Side-chain changes in a nanobody against a sugar ABC transporter substrate-binding protein

Target, a sugar ABC transporter substrate-binding protein from Gammaproteobacteria: MQVKSLLAIGALVIAGPTFAKEYPVGGPVHVNGMEIASSYLLDIETDPMPMSMDMGKDVIHLETDVHATADNKWGFPADAWIPYLSVDYVVQKVGDSNFLEFGQMLPMSAADGSHYAHSVKMGGPGTYKVTLKYTAPDEKGYERHVDKATALPQWFKPFTETFTFKYPQ

Starting nanobody, numbered sequentially along the chain: QVQLQESGGGLVQPGGSLRLSCAASGFTLSFADLSWVRQAPGEGREWVSSILRFDDKPYYADSVKGRFTIARDNVKNTLYLLMDSLKSDDTAVYYCARGVGRSSGFVSWGQGTQVTVSS

Modelled complex:
Amino acid sequence: MQVKSLLAIGALVIAGPTFAKEYPVGGPVHVNGMEIASSYLLDIETDPMPMSMDMGKDVIHLETDVHATADNKWGFPADAWIPYLSVDYVVQKVGDSNFLEFGQMLPMSAADGSHYAHSVKMGGPGTYKVTLKYTAPDEKGYERHVDKATALPQWFKPFTETFTFKYPQ
Amino acid sequence: QVQLQESGGGLVQPGGSLRLSCAASGFTLSFADLSWVRQAPGEGREWVSSILRFDDKPYYADSVKGRFTIARDNVKNTLYLLMDSLKSDDTAVYYCARGVGRSSGFVSWGQGTQVTVSS
């Protein structure tokens, strides 16, 4: 007489991390009162979502994280995300001069904070160079006090950061 | 309202030259990334050349490098494509575009100008 012992072991479903994996592109660098870094992610969807319809093979979510350092001159709290930046990108492929992707990054929010990003269709496996140009918030109409009591110094001049990275990693 | 109007196309013999123009209204060319794109009969659109706002540096497809020159005249708000040493494979409708990276989802296009290279 075999007694089947059915042990009802409740399956513990451990929810894994909810963060998408970030692949490093460059940084951090400290410049103009900001900490700047760049990474790419895969399989990112945004709203508005015309870019999700372009999510074929070799499409990355290229991002830059830009946060104020404690010594910034612009009145931001330390580690604050810097709004109203203009961020232009150019992506080139080492050894393939026919590859050129470019555009302007969009501000956006994710579960881990705000950043600037754009989707980029890569040219397959290889070594890539990205140039990011950062232009101060006043280009987009972010105002600055200029009275003697509360004034801030003039914004930084536009500058670039260039990083080399492998795709895929 | 953003508008782009191409002109300067025509019929030319192999080895000839043309200058295409793209008059822009509703925006200032120096604040935009600009491209020329072409479409041959029965084919998809092919990137030809770009000039970018942040470094004013020209970029060319390998098929046209050394033969074509992109230029921007900010006083006239006009983009040019100077085409030399034309070949039959250059026959296409040429479009001036604002943007054109696959990432630039808000691309404005002109109506195009026909270039025909035929003996």

Nothing here is measured; all structures and outcomes are computed predictions.

The first variant is Val100Ser + Arg102Asn, both in CDR3. In the starting design, binder Val100 only grazes target Phe102, and binder Arg102 makes a backbone hydrogen bond to target Glu101. With both changes in place, the nanobody is predicted to bind better, and it becomes the parent for further changes. The new serine lightly touches target Phe102 and Gly103, while the asparagine rests against target Leu100 and hydrogen-bonds to its backbone. A short amide may suit this stretch of backbone better than a long arginine, though either change could be responsible.

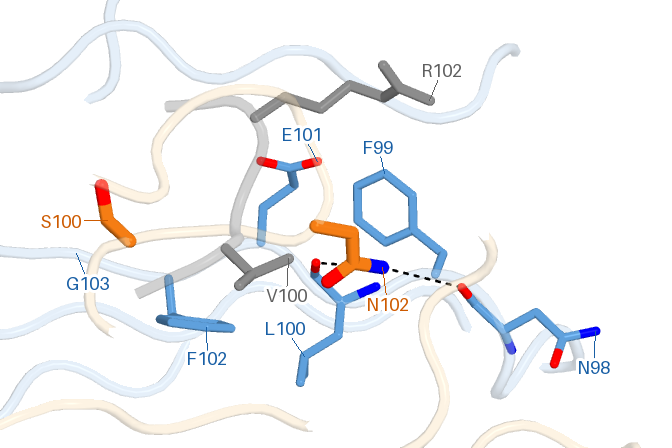
Val100Ser + Arg102Asn near target Leu100 to Gly103, with the old binder laid onto the new pose, old side chains in gray, new ones in orange and target residues in blue. Dashes in these pictures mark polar contacts in a single prediction; the description keeps to bonds found in a majority of the models.

Asp33Ile changes a CDR1 residue that lies against target Phe102 and hydrogen-bonds to target Gln104. The predicted consequence is greatly weakened binding, and the parent stays. The variant cannot be placed reliably on the target. Isoleucine has no polar group to offer Gln104, and its branched shape may fit poorly here.

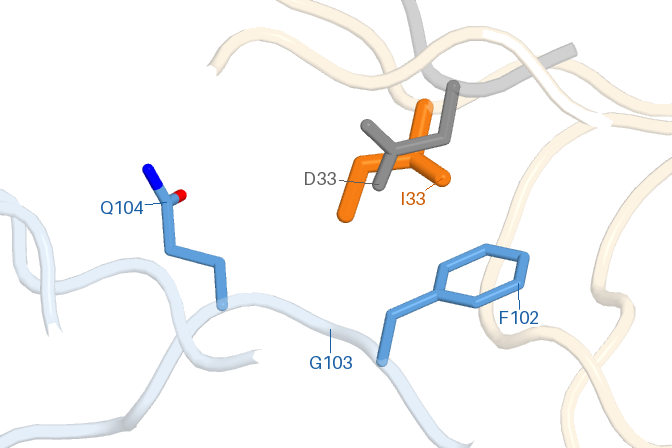
Asp33Ile with target Phe102, Gly103 and Gln104.

Leu52Gly + Ser103Tyr alters two loops. Binder Leu52, in CDR2, sits against target Val90 and Phe102, and binder Ser103, in CDR3, hydrogen-bonds to target Glu101. The pair leaves the nanobody a far weaker binder in the prediction and is dropped. No dependable complex emerges. Glycine removes a side chain from a hydrophobic patch, a likely cost, but the bulky tyrosine may also contribute.

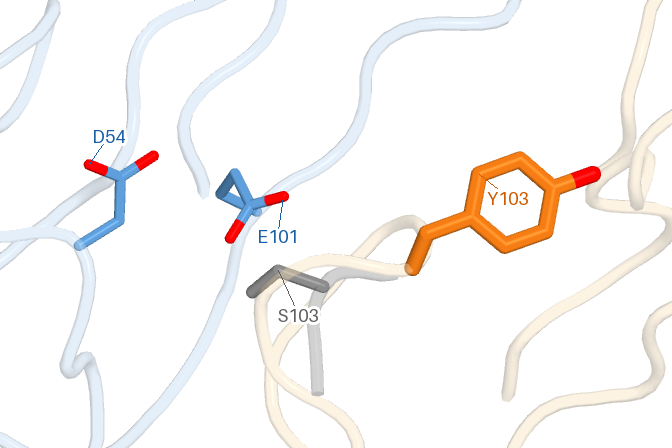
Ser103Tyr with target Asp54 and Glu101.

Gly101Glu replaces a CDR3 glycine whose backbone hydrogen-bonds to the backbone of target Phe102. Computationally, this variant binds less well than the parent, which is kept. The backbone bond is gone, and the glutamate only brushes target Gln104. A long acidic side chain may be hard to seat so near the target's own Glu101.

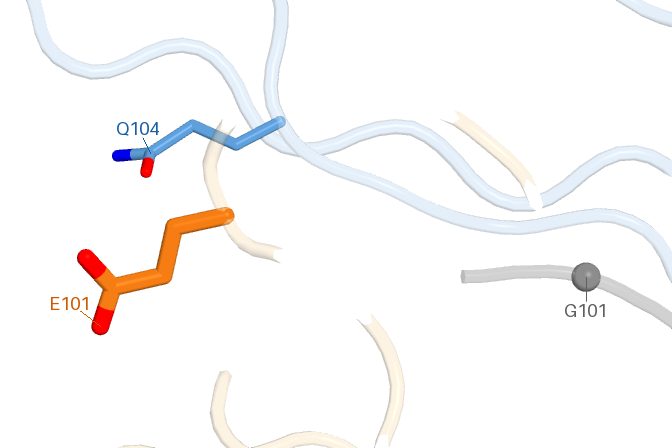
Gly101Glu with target Gln104, the old binder laid onto the new pose.

Gly101Ser + Ser103His changes the same glycine, with its backbone bond to target Phe102, and the serine that hydrogen-bonds to target Glu101. With these in place, the nanobody is expected to bind better, and this variant is the new parent. Binder Ser101 keeps the backbone pairing, adds hydrogen bonds to target Glu101 and the backbone of target Phe102, and nestles against both residues. Binder His103 hardly reaches the glutamate. The bond to Glu101 has in effect moved along the loop, and a small hydroxyl reinforcing the backbone pairing is a plausible source of the gain, although neither change is tested alone.

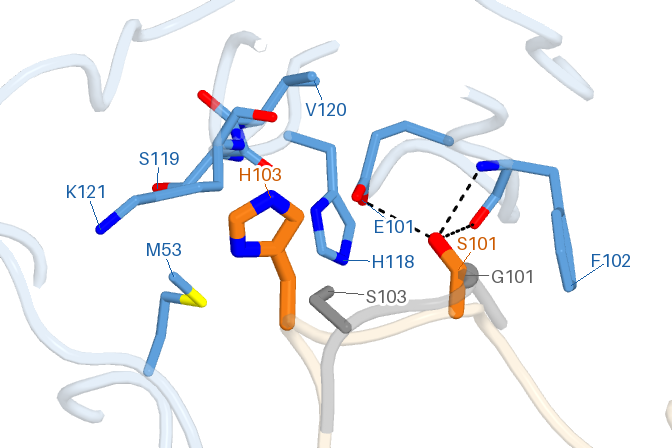
Gly101Ser + Ser103His with target Met53, Glu101, Phe102 and His118 to Lys121.

In Asp33Thr + His103Leu, the binder gives up the aspartate that contacts target Phe102 and Gln104 and the histidine that skims target Glu101. The computed consequence is much weaker binding, so the parent stands. There is no trustworthy placement to inspect. Since Asp33Ile alone is also costly, suspicion falls on the loss of the aspartate, without clearing the leucine.

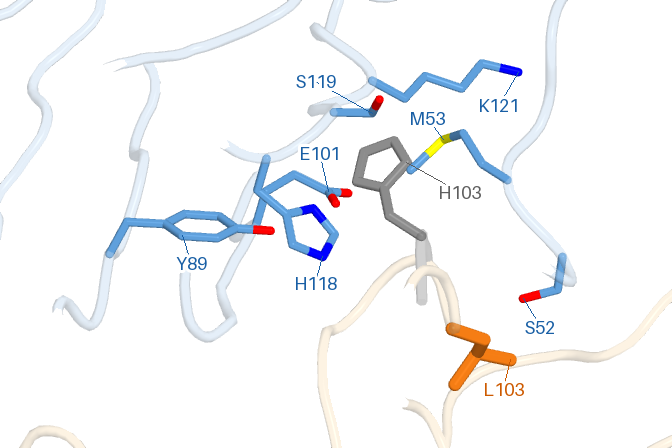
His103Leu among target residues including Ser52, Met53, Tyr89 and Glu101.

Phe106Lys changes a CDR3 residue that has no persistent contact with the target. It leaves the nanobody a far weaker predicted binder and is not kept. The lysine makes no lasting contact either, but the nanobody shifts on the target: binder Asp33 loses its hydrogen bond to target Gln104, and binder Phe54 comes away from target Asp88. The phenylalanine may support the shape of CDR3 from within, a job that a flexible, charged side chain would do poorly.

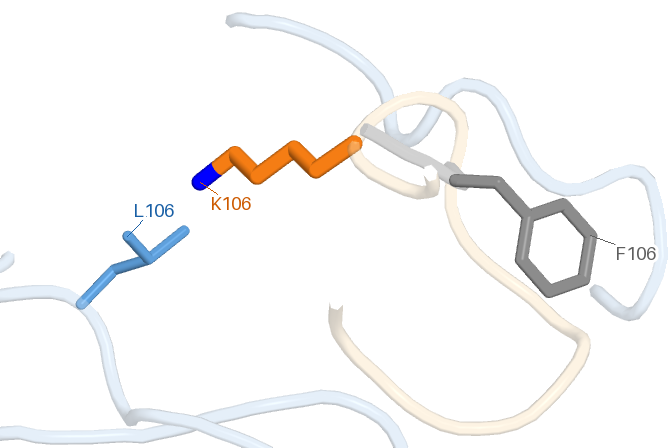
Binder Phe106Lys with target Leu106.

Tyr59Gly removes a CDR2 ring that lies against target Leu100. In the computation, binding compares very unfavorably with that of the parent, which is retained. The prediction settles on no clear arrangement of the two proteins. The likely cost is the lost cover over Leu100, and glycine may also loosen the local backbone.

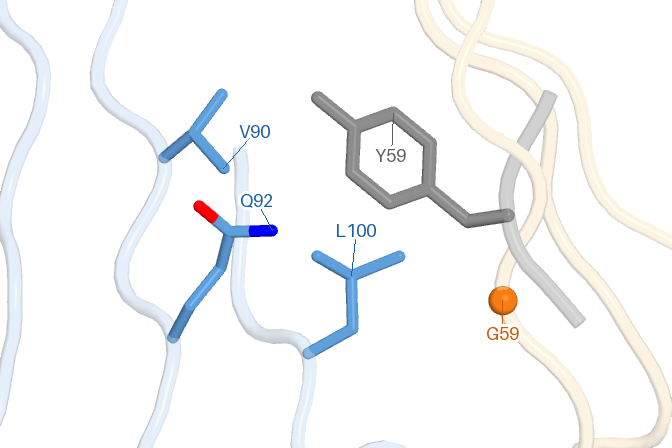
Tyr59Gly with target Val90, Gln92 and Leu100.

Tyr59Asn + Ser101Glu replaces that same tyrosine on target Leu100, together with the serine bonded to target Glu101 and Phe102. With this pair in place, the nanobody is predicted to bind far worse, and the parent is unchanged. The complex is too uncertain for contacts to be read. Both changes are plausible liabilities, since removing the ring at binder position 59 and putting glutamate at position 101 are each unfavorable in earlier variants.

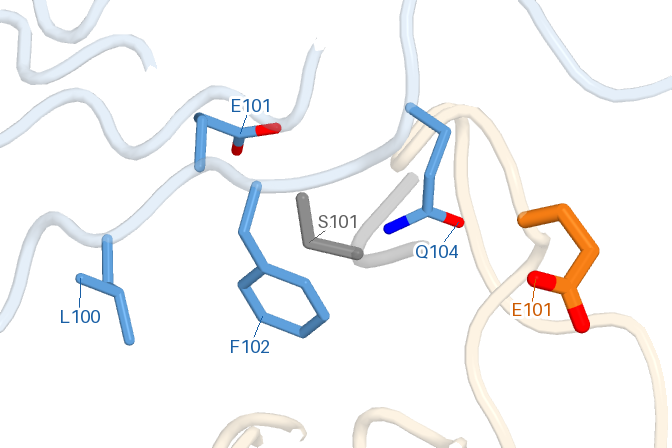
Ser101Glu with target Leu100, Glu101, Phe102 and Gln104, the variant laid onto the earlier design's pose.

Leu52Met + Ser101Tyr exchanges the leucine on target Val90 and Phe102 and, again, the serine bonded to target Glu101 and Phe102. The modelled consequence is sharply weakened binding, and the pair is set aside. Methionine keeps the leucine's partners. Tyrosine leans on target Leu100 and Phe102 but makes none of the serine's hydrogen bonds, not even through its backbone. Farther off, binder Phe54 loses contact with target Thr131, and binder Asp62 loses a hydrogen bond to target Asn98. This suggests that the large ring disturbs the fit, though methionine may share the blame.

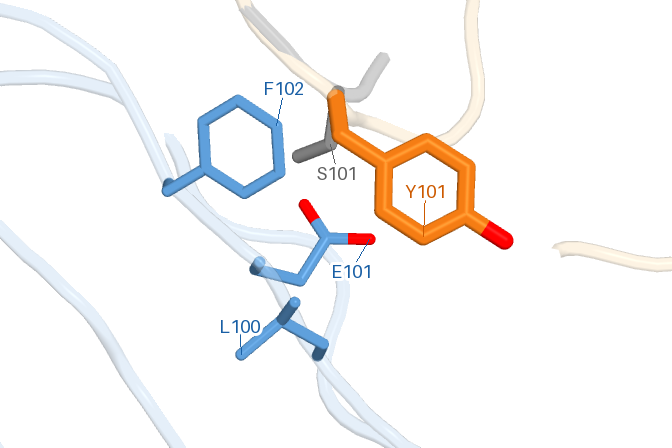
Ser101Tyr with target Leu100, Glu101 and Phe102.

Ser50Thr + Phe54Tyr lies within CDR2. Binder Ser50 touches target Phe102, while binder Phe54 spreads over target Asp88, Val90, Thr131 and Lys133 and makes a backbone hydrogen bond to that lysine. The pair leaves the nanobody a much weaker binder by prediction, so the parent stays. No reliable binding geometry is found. One added methyl and one added hydroxyl are small changes, which hints at a tight fit at one site or both.

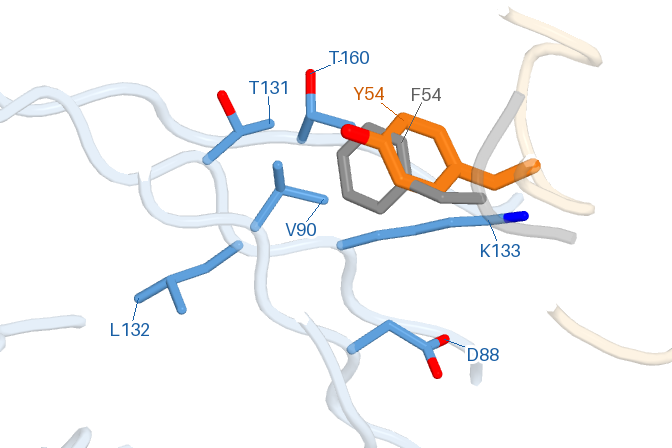
Phe54Tyr with target residues including Asp88, Val90, Thr131 and Lys133.

Asp33Gln puts a longer, neutral side chain in place of the aspartate that touches target Phe102 and hydrogen-bonds to target Gln104. Computationally, the variant binds far less well than the parent and is discarded. Glutamine lies against target Phe102 and Gly103, but the bond to Gln104 is absent. Polarity alone seems insufficient here; the aspartate's reach, its charge or both probably matter.

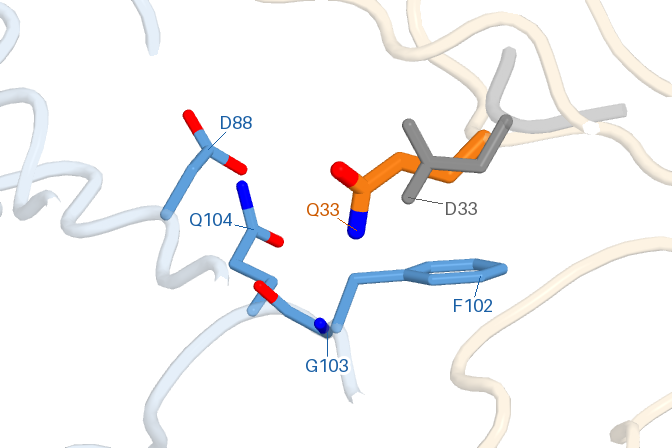
Asp33Gln with target Asp88, Phe102, Gly103 and Gln104.

Gly99Glu + Ser100Asn changes neighboring CDR3 residues. Both lightly touch target Phe102, and the serine also grazes target Gly103. With the two in place, the nanobody is expected to bind much worse, and the parent is kept. Its position on the target becomes uncertain. Light contact need not mean spare room, and larger residues may crowd Phe102 or bend the loop differently.

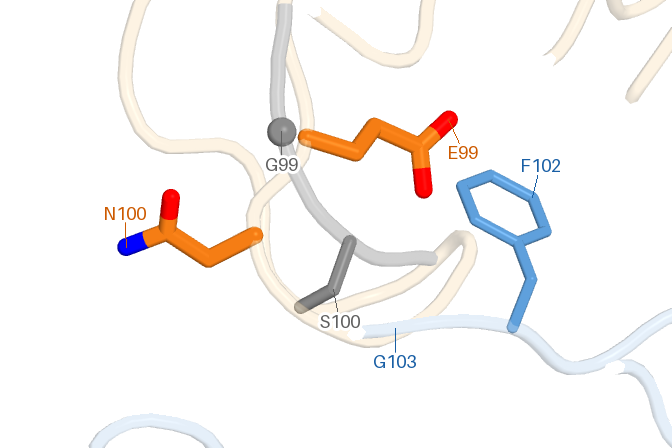
Gly99Glu + Ser100Asn with target Phe102 and Gly103.

Phe54Tyr + Ser100Val adds a hydroxyl to the ring over target Asp88, Val90, Thr131 and Lys133, and restores the starting valine where serine skims target Phe102 and Gly103. The predicted consequence is weakened binding, and neither change is carried forward. The tyrosine keeps its contacts with Lys133 and gains a hydrogen bond to target Glu139, but leaves the other three residues. The valine pairs its backbone with that of target Gly103, while binder Ser101 loses its hydrogen bond and packing with target Glu101. The new bonds apparently do not repay what is lost in the two loops.

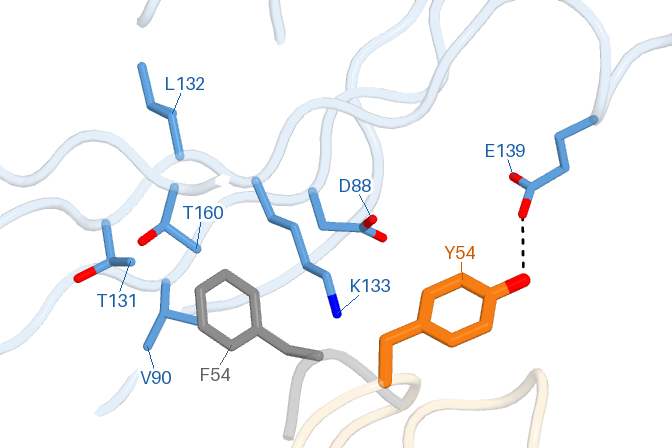
Phe54Tyr with target residues including Asp88, Val90, Thr131, Lys133 and Glu139.

Gly99Leu adds a hydrophobic side chain where the binder's glycine just reaches target Phe102. It leaves the nanobody a far weaker binder in the model, and the parent remains. No well-defined complex results. Both leucine here and the earlier pair containing glutamate fare badly, so the position may need glycine's small size or backbone freedom.

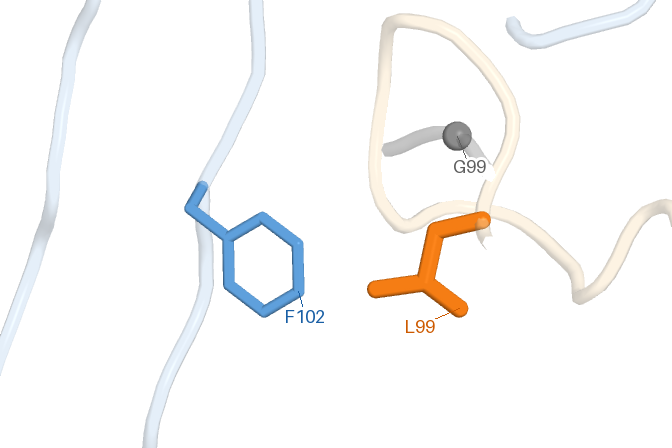
Gly99Leu with target Phe102.

Phe54Met substitutes a flexible thioether for the ring that covers target Asp88, Val90, Thr131 and Lys133. Computationally, its binding compares favorably with the parent's, and the change is kept. Methionine retains all those contacts, along with the backbone hydrogen bond to Lys133, and also reaches target Tyr89. An unbranched nonpolar chain probably follows the surface of these strands more closely than the rigid ring of phenylalanine or tyrosine.

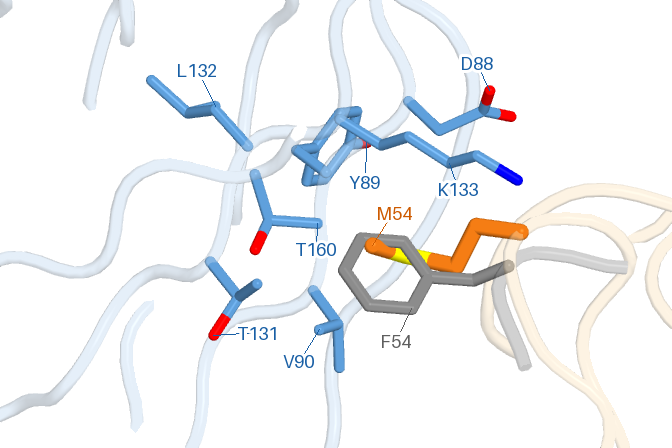
Phe54Met with target residues including Asp88, Tyr89, Val90, Thr131 and Lys133.

Asp33Gly removes the side chain that meets target Phe102 and hydrogen-bonds to target Gln104. With glycine in place, the nanobody is predicted to bind worse, and the parent stands. Only a faint contact with Phe102 survives at this position. Binder Ser101 also loses its packing against target Glu101 and a hydrogen bond to the backbone of target Phe102, although binder Asp62 is no longer close to the like charge of target Asp96. The aspartate at position 33 may therefore help seat CDR3 as well as making contacts of its own.

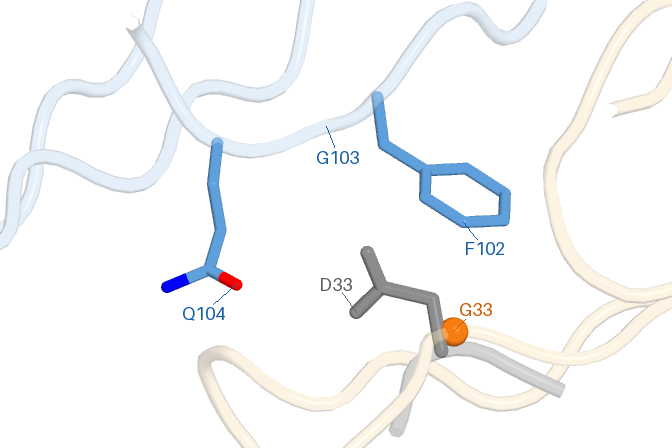
Asp33Gly with target Phe102, Gly103 and Gln104.

The best design overall carries Phe54Met + Val100Ser + Gly101Ser + Arg102Asn + Ser103His. It is predicted to bind far better than the starting nanobody, with moderate confidence in the modelled interface.

Final sequence: QVQLQESGGGLVQPGGSLRLSCAASGFTLSFADLSWVRQAPGEGREWVSSILRMDDKPYYADSVKGRFTIARDNVKNTLYLLMDSLKSDDTAVYYCARGSSNHSGFVSWGQGTQVTVSS

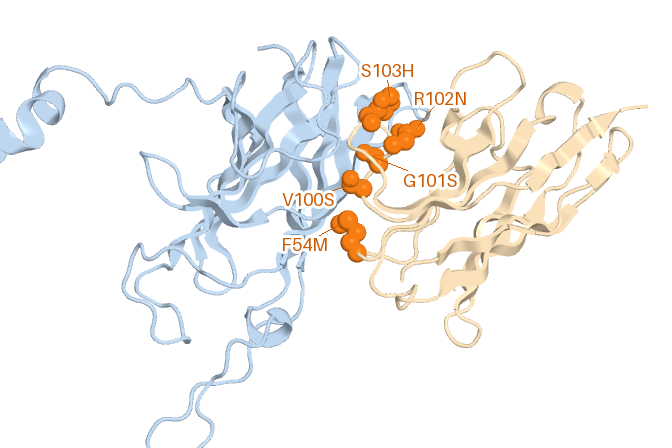
The whole final complex, with the target in pale blue, the binder in pale orange and the side chains that differ from the start as orange spheres.

The predictions favor a binder that covers the target's hydrophobic Val90, Leu100 and Phe102 and places polar contacts around them. Binder Asp33, Ser50 and Leu52 gather around Phe102, with the leucine also reaching Val90, while binder Trp47 and Tyr59 cover Leu100. At binder position 54, flexible, nonpolar methionine is preferred to phenylalanine. At position 33, aspartate bonds to target Gln104 and outperforms every replacement tried. At position 101, the favored design has a small serine that holds target Glu101 and the backbone of target Phe102.

Other modelled contacts are not tested by any change. Binder Arg53 forms salt bridges with target Asp88 and Glu139, framework Asp62 and Lys65 hydrogen-bond to target Ser97, and Asp62 also engages target Asn98. Binder Ser100, Ser101, Asn102 and His103 arrive in pairs, so their separate contributions remain open.

The predictions disfavor stripping the ring from binder Tyr59, putting leucine in place of Gly99 or glutamate at position 101, and replacing Phe106 with lysine even though it makes no steady target contact. Tyrosine at binder position 54, 101 or 103 appears only in unfavorable pairs, which is weaker evidence against it.